# Editing a nanobody against leukocyte cell-derived chemotaxin 2

Target, leukocyte cell-derived chemotaxin 2: MLLWWWWCLSQGRTHQGLDIVCADGSTVYAPFDVVLNGVLTVYGNPSTAQRIINTGINLQGEGLCFKLFYVSPVQTSGLIRKGQKIGTMLPMQRTYPGITSHVHVQMCDKSDPTRYF

Starting nanobody, numbered sequentially like the target: QVQLVESGGGLVQAGGSLRLSCAASGFLYSTDYVHWYRQAPGKEREWVAAISLRYGRTHYADSVKGRFTISRDNAKNTVYLQMNSLKPEDTAVYYCNVQRFEEGGSEYDYWGQGTQVTVSS

Folding the sequences together gives this model.
């Protein structure tokens, strides 16, 4: 089974492992049906610059549990169907001027997510 | 627990080069990012560069693109910052930082003590 998914439409089709390239402000879509399980914070003691990208979302889908970092979700919980909007990529370039903006993905059990992307 | 030790700072003439090292002890995760930051006297800490540990993807602040190169040696558990074409405005204490992606993660955001870089005109 090939797990090739579109999380973000605006910048290109390439991702490398844990980080999925995604332009600031672009829409993040569900690659399969997901259940959102609450917001998360990225930084425990954020700088002023880090506060603007300090949000992510916990989600489940396909029998797996994921964390997405740097995404402002459309809702804090509940079902989102495949292809529908999960949220918006936060303005990472304001925090890290010059960075290639991306969604950071982790498995909830901290295992390597690469095989699912 | 991760401990970080920066080295390689010093006094250099404008236009010169330095290579900073960040040696990590303890366990690093493949999901960790290593950042370089710098702080000049009286200024806020400024992000400089980042590298992902597993994939080697690099990022640079616009102020250093084309002059600085971040790299890693996983066998030595060390991250480097090669600084070329140095300018007096690069004068700062340079800090290495490990960003570990844990929910609410302040107890997992590790910093070194810093190394001084002074660029004279």
């Amino acid at each position: 089974m090939l797990l090739w998914w579109w999380w973000c439409l605006s910048q290109g089709r390439t991702h490398q492992g844990l980080d999925i390239v995604c332009a600031d402000g672009s829409t993040v879509y569900a690659p399969f049906d997901v259940v959102l399980n609450g917001v998360l914070t990225v930084y425990g003691n954020p700088s002023t610059a880090q506060r603007i990208i300090n949000t992510g979302i916990n989600l489940q889908g396909e029998g797996l549990c994921f964390k997405l970092f740097y995404v402002s979700p459309v809702q804090t919980s509940g079902l989102i169907r495949k292809g529908q909007k999960i949220g918006t990529m936060l303005p990472m370039q304001r925090t890290y001027p010059g960075i290639t903006s991306h969604v950071h993905v982790q498995m909830c059990d901290k295992s390597d997510p690469t095989r699912y992307f | 627990q991760v401990q970080l030790v920066e080295s390689g700072g010093g006094l250099v003439q404008a236009g010169g080069s330095l290579r900073l090292s960040c040696a990590a002890s303890g366990f690093l995760y493949s999901t960790d990012y290593v950042h370089w930051y710098r702080q000049a006297p009286g200024k806020e800490r400024e992000w400089v560069a980042a590298i992902s540990l597993r994939y080697g993807r690099t990022h640079y602040a616009d102020s250093v693109k084309g002059r600085f190169t971040i790299s890693r040696d996983n066998a030595k558990n060390t991250v480097y910052l090669q600084m070329n074409s140095l300018k007096p405005e690069d004068t700062a204490v340079y800090y290495c930082n490990v960003q570990r992606f844990e929910e609410g993660g302040s107890e997992y955001d590790y910093w070194g003590q810093g190394t001084q870089v002074t660029v004279s005109s």

All structures and outcomes here were computed from models of the interface, not measured.

## T31L

The T31L mutant was predicted to bind about as well as its parent, the starting binder. In CDR1, leucine kept threonine's contact with target L18 and reached target Q106, but binder F101 lost its backbone hydrogen bond to that glutamine. The changes may have cancelled, and the edit was dropped.

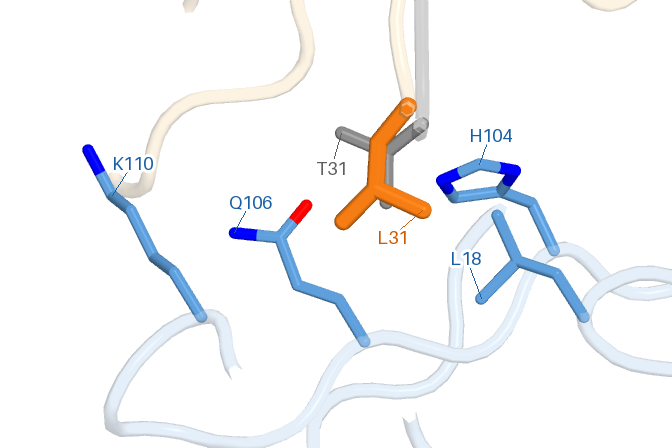
T31L near target L18 and Q106, with the old side chain gray, the new one orange and target residues blue. Throughout, dashed lines are the polar contacts of just the one model drawn; the text follows the consensus of the predictions, so the two can differ.

## G105F/E107L

With G105F/E107L in CDR3, predicted binding went up. Glycine had only grazed the target, and glutamate had made no lasting contact. In a shifted pose, F105 lay against target K67, Q106, C108 and K110, while L107 met target Y43 and formed backbone hydrogen bonds with target V42 and G44. Binder Y33 and Q99 gained hydrogen bonds to target H104 and Y96, respectively, while contacts with target Y70 disappeared. Added nonpolar contact and backbone pairing probably helped, though this design could not apportion the credit. It became the parent.

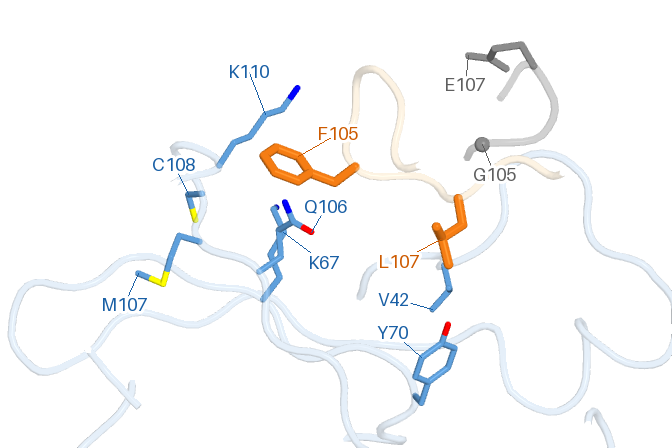
G105F/E107L near target V42, K67, Q106, C108 and K110, with the old binder overlaid on the new pose.

## F101E

In the F101E variant, modelled binding was weaker than in the parent. This CDR3 phenylalanine had rested against target F69 and H104. Glutamate instead hydrogen-bonded to target Q106 and touched target K110, apparently a poor exchange for contact between rings. F101 stayed.

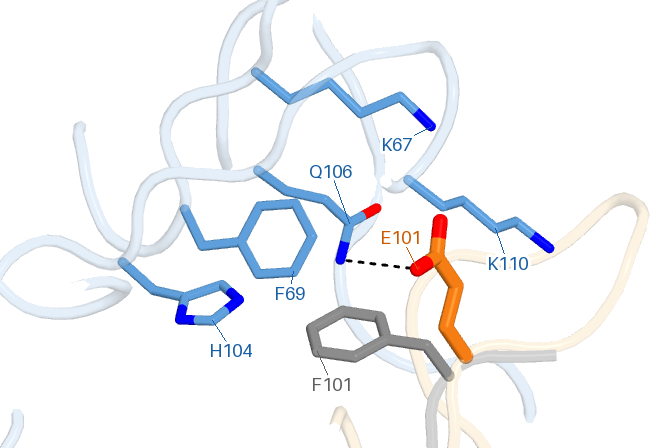
F101E with target F69, H104, Q106 and K110.

## Y33L

Once Y33L was introduced, the predicted interaction weakened. The CDR1 tyrosine had hydrogen-bonded to target D19 and H104. Leucine, shorter and lacking a hydroxyl, made no persistent contact, suggesting that the site needed both reach and a polar tip. Y33 was retained.

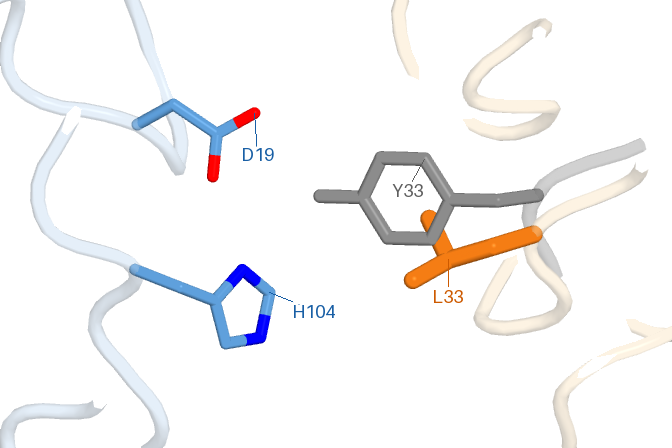
Y33L with target D19 and H104.

## Q99D/F105G

Q99D/F105G made the nanobody a much weaker binder in the prediction. In CDR3, the shorter aspartate lost glutamine's hydrogen bond to target Y96, and glycine gave up the ring's fit against target K67, Q106, C108 and K110. Either loss could have mattered, and neither edit was kept.

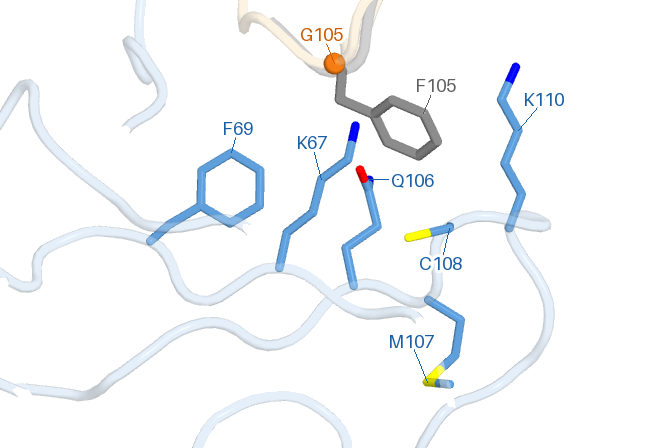
F105G with target K67, Q106, C108 and K110.

## F105L

In silico, the F105L variant's affinity declined relative to the parent. Leucine still touched target K67 and K110 but no longer reached target Q106 or C108. Hydrophobicity alone seemed insufficient, with the broader ring covering more of this patch. F105 remained.

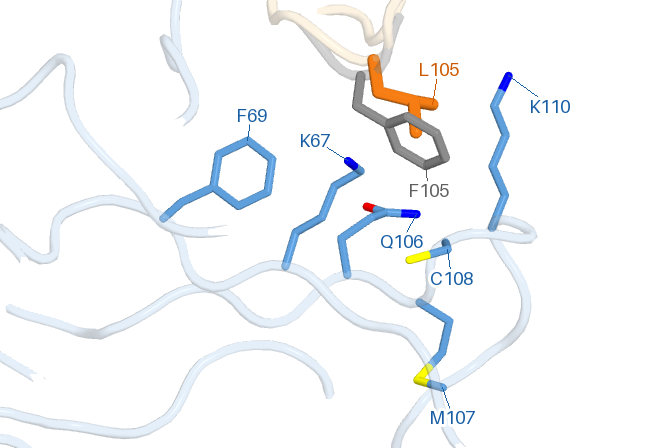
F105L with target K67, Q106, C108 and K110.

## H59F/F105Y

The H59F/F105Y mutant was expected to bind far less tightly than the parent. In CDR2, phenylalanine kept histidine's contacts with target I99 and T100 and added target H102, but could not hydrogen-bond to the T100 backbone. Y105 preserved most of the old ring's contacts and hydrogen-bonded to the target C108 backbone. The lost histidine bond was a plausible cause, but the edits were not separated, and both were discarded.

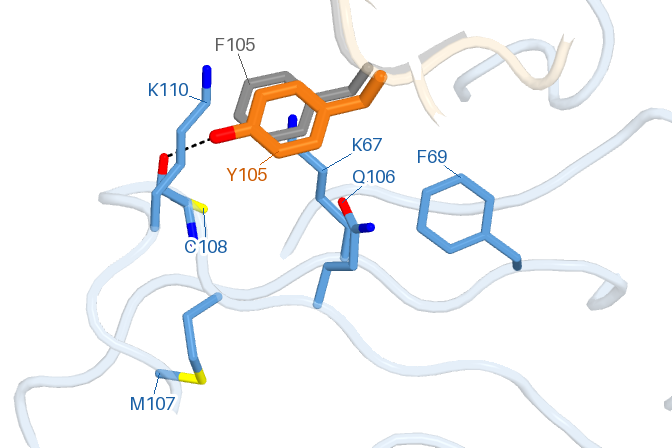
F105Y with target K67, Q106, C108 and K110.

## F101S

With F101S, computed binding went down. Like glutamate, serine hydrogen-bonded to target Q106 and left target F69 and H104. Since serine is neutral, the missing ring looked a likelier shared cause than charge. The parent stood.

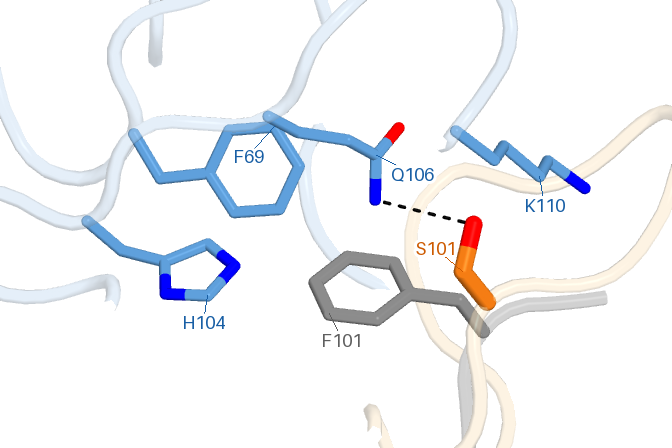
F101S with target F69, H104 and Q106.

## T31I

In the T31I variant, predicted binding was much weaker than in the parent. Threonine had only brushed target L18, isoleucine made no stable contact, and nearby binder Y33 lost its hydrogen bond to target H104. These changes hardly explained so large a drop, especially as leucine had been tolerated in the starting binder. T31 stayed.

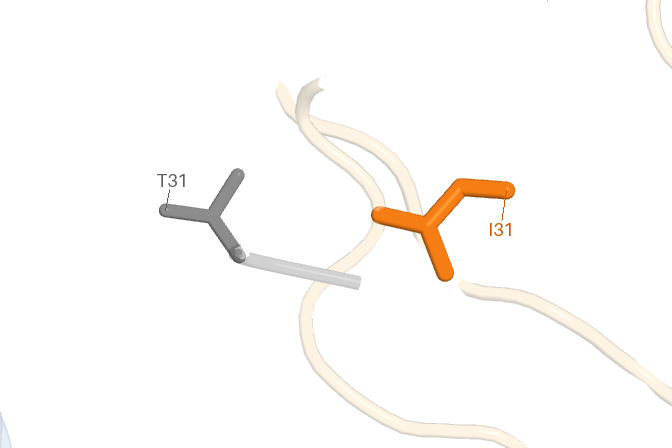
T31I with the old binder overlaid on the new pose and no target residue close enough to draw.

## F105P/Y108D

Once F105P/Y108D was introduced, the modelled interaction weakened. Proline left the phenylalanine's patch and only skimmed target T41, while aspartate lost the CDR3 tyrosine's contact with target G44. Binder Y33 and D109 also lost their hydrogen bonds to target H104 and Q50. A new salt bridge from binder E102 to target K110 apparently could not compensate, and the pair was dropped.

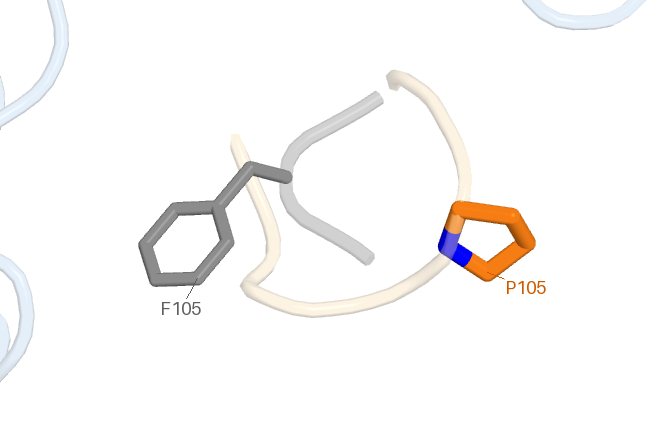
F105P with the old binder overlaid on the new pose and no target residue close enough to draw.

## F105P

F105P alone produced a much weaker predicted binder than the parent. Proline touched target L40 instead of the ring's former partners, and binder H59 and D109 lost their hydrogen bonds to target T100 and Q50. Besides removing the ring, proline may have constrained the loop unfavorably. The contacts did not settle why this design fared worse than F105P/Y108D. It was set aside.

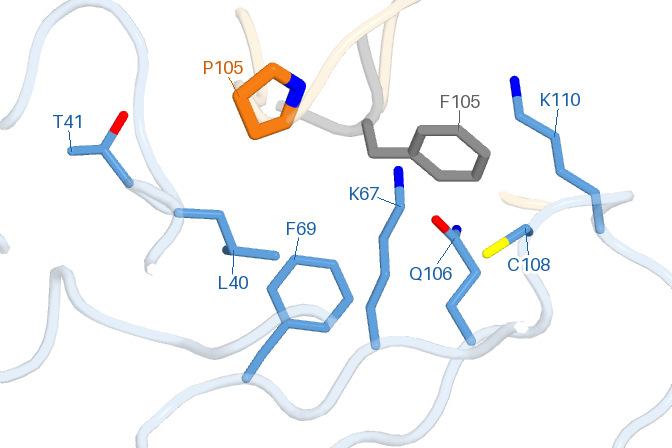
F105P with target L40, K67, Q106, C108 and K110.

## H59V

In silico, the H59V variant's affinity fell far below the parent's. The complex could not be modelled reliably, so no new contacts could be read. Valine, like phenylalanine, cannot make histidine's side-chain hydrogen bond to the target T100 backbone, which was consistent with that bond mattering. H59 was kept.

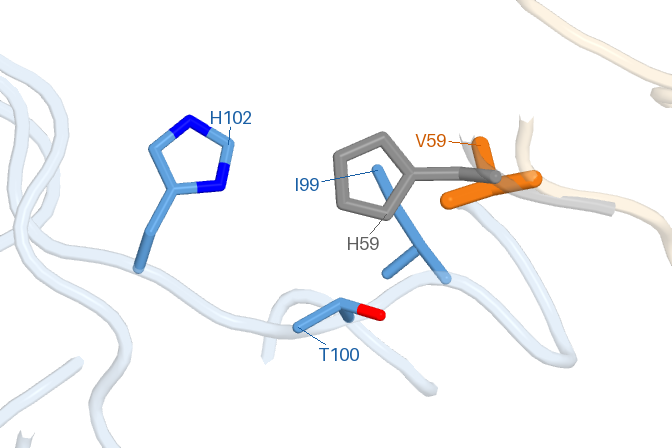
H59V with target I99, T100 and H102.

## L107M/Y108S

The L107M/Y108S mutant was predicted to bind much less tightly than the parent, and its placement on the target was uncertain. The original residues had lain along target V42, Y43 and G44. A more flexible methionine or a much smaller serine might have loosened this stretch of CDR3, but neither could be singled out. Both were discarded.

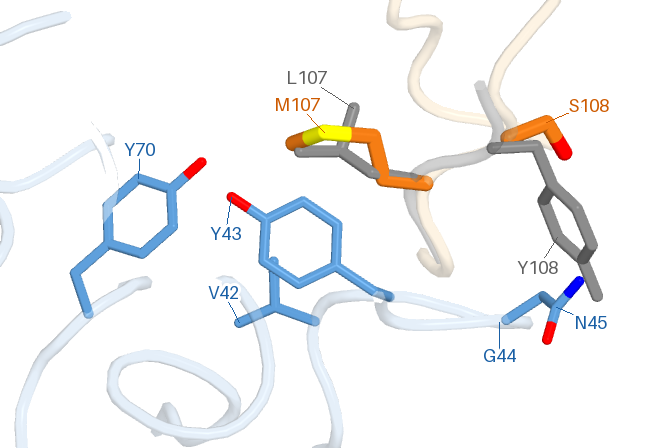
L107M/Y108S with target V42, Y43, G44 and N45.

## F101P

With F101P, predicted binding dropped. Proline merely grazed target Q106 and K110, binder F105 lost part of its patch, and binder H59 lost its hydrogen bond. As with glutamate and serine, position 101 no longer met target F69 and H104, again pointing to the ring's value. The parent was unchanged.

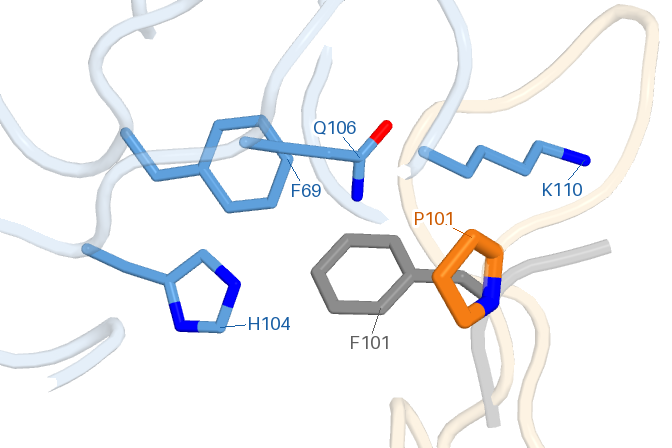
F101P with target F69, H104, Q106 and K110.

## S106Y

In the S106Y variant, computed binding was weaker than in the parent. This CDR3 serine had sat loosely beside target T41 through G44. Tyrosine made fuller contact with target T41, Y43 and G44, so the contacts did not explain the decline. The edit was not kept.

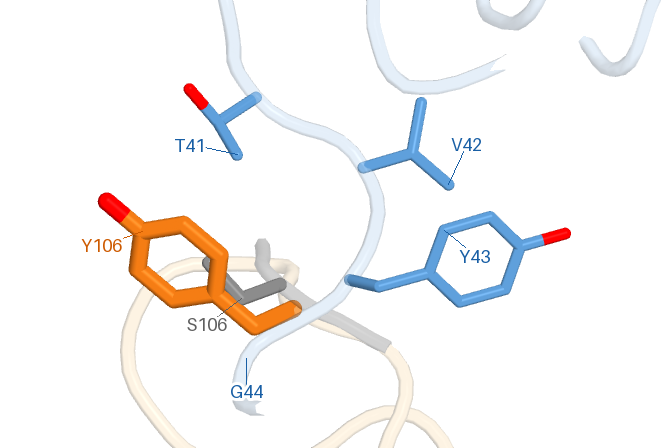
S106Y with target T41, V42, Y43 and G44.

## D109N

Once D109N was introduced, the predicted interaction strengthened. The CDR3 aspartate had hydrogen-bonded to target Q50. Asparagine kept that bond and added bonding to both the side chain and backbone of target N45, which binder Y108 now also touched. A neutral amide can donate as well as accept hydrogen bonds, which probably suited this polar loop better than a carboxylate. This design became the parent.

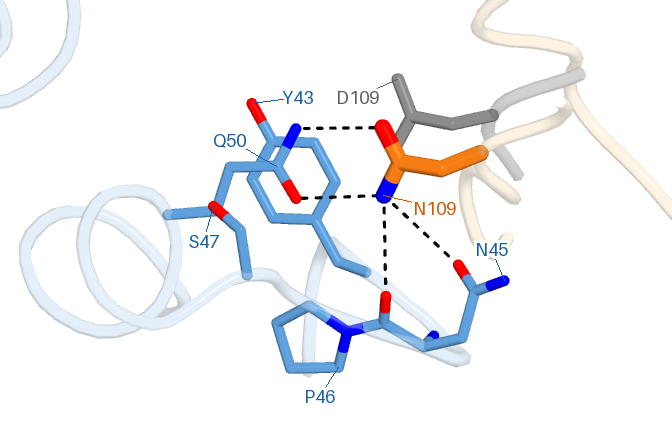
D109N with target N45, P46, S47 and Q50.

## S106Q

S106Q made the nanobody a tighter binder than the new parent in the prediction. Where serine had made only glancing contact, glutamine hydrogen-bonded to the target T41 backbone and lay along target V42, Y43 and G44. Tyrosine had added contact without that bond, so a flexible polar side chain seemed to matter more than bulk. The edit was carried forward.

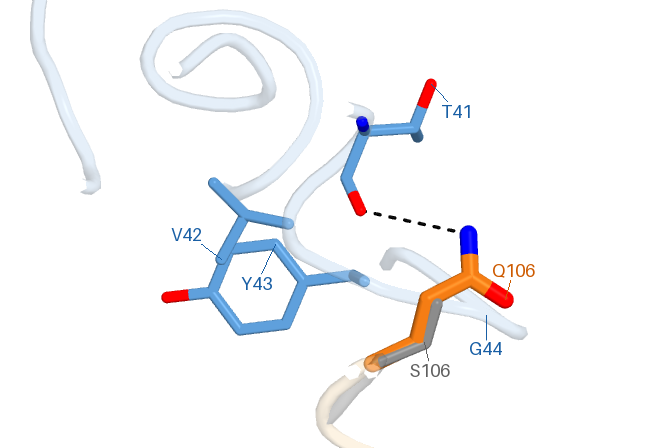
S106Q with target T41, V42, Y43 and G44.

## Y55F

In silico, the Y55F variant's affinity was on par with the parent's. In CDR2, removing the hydroxyl cost the hydrogen bond to target T114, and the ring moved from target G17 and L18 to Q16 and G17. That bond appeared dispensable, but with no gain, Y55 stayed.

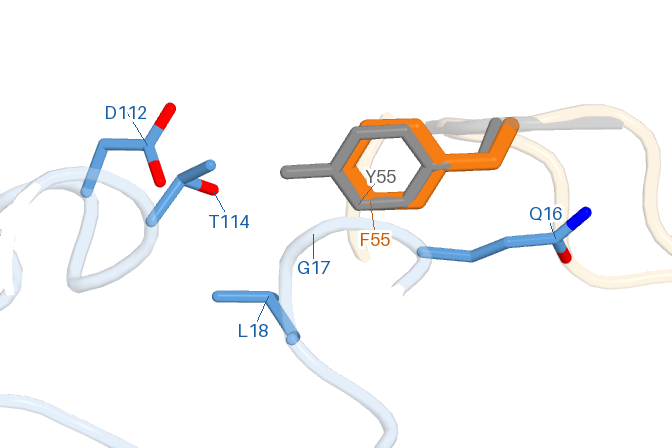
Y55F with target Q16, G17, L18 and T114.

## What the predictions favored

The best design carried G105F/S106Q/E107L/D109N. It was predicted to bind far better than the starting nanobody, with a confidently modelled interface.

Final sequence: QVQLVESGGGLVQAGGSLRLSCAASGFLYSTDYVHWYRQAPGKEREWVAAISLRYGRTHYADSVKGRFTISRDNAKNTVYLQMNSLKPEDTAVYYCNVQRFEEGFQLYNYWGQGTQVTVSS

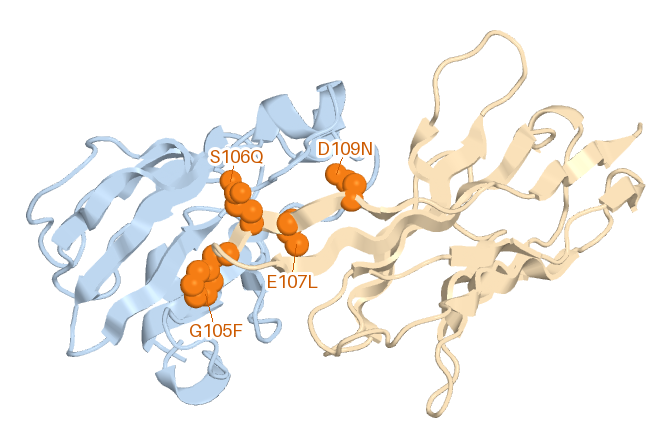
The final complex, with the target pale blue, the binder pale orange and side chains that differ from the start as orange spheres.

The predictions favored phenylalanine at binder 101, against target F69 and H104, and at binder 105, across target K67, Q106, C108 and K110. They also favored a CDR3 that followed the target's T41 to N45 stretch, with glutamine at 106, leucine at 107, tyrosine at 108 and asparagine at 109. Much of this recognition involved the target backbone, and the gains at 106 and 109 came with neutral amides.

Elsewhere, the models supported keeping hydrogen-bonding side chains at binder Y33, facing target H104, and H59, facing the target T100 backbone. Binder Q99 bonded to target Y96 but was never changed alone. Binder H35, W47 and K65 met the target's Y96 to I99 loop, and binder R54 formed a salt bridge with target D112, though none was tested.

The predictions disfavored nonaromatic replacements at binder 101 or 105, nonpolar replacements at 33 or 59, isoleucine at 31 and tyrosine at 106. An extra contact or hydrogen bond did not make up for losing a well-placed ring.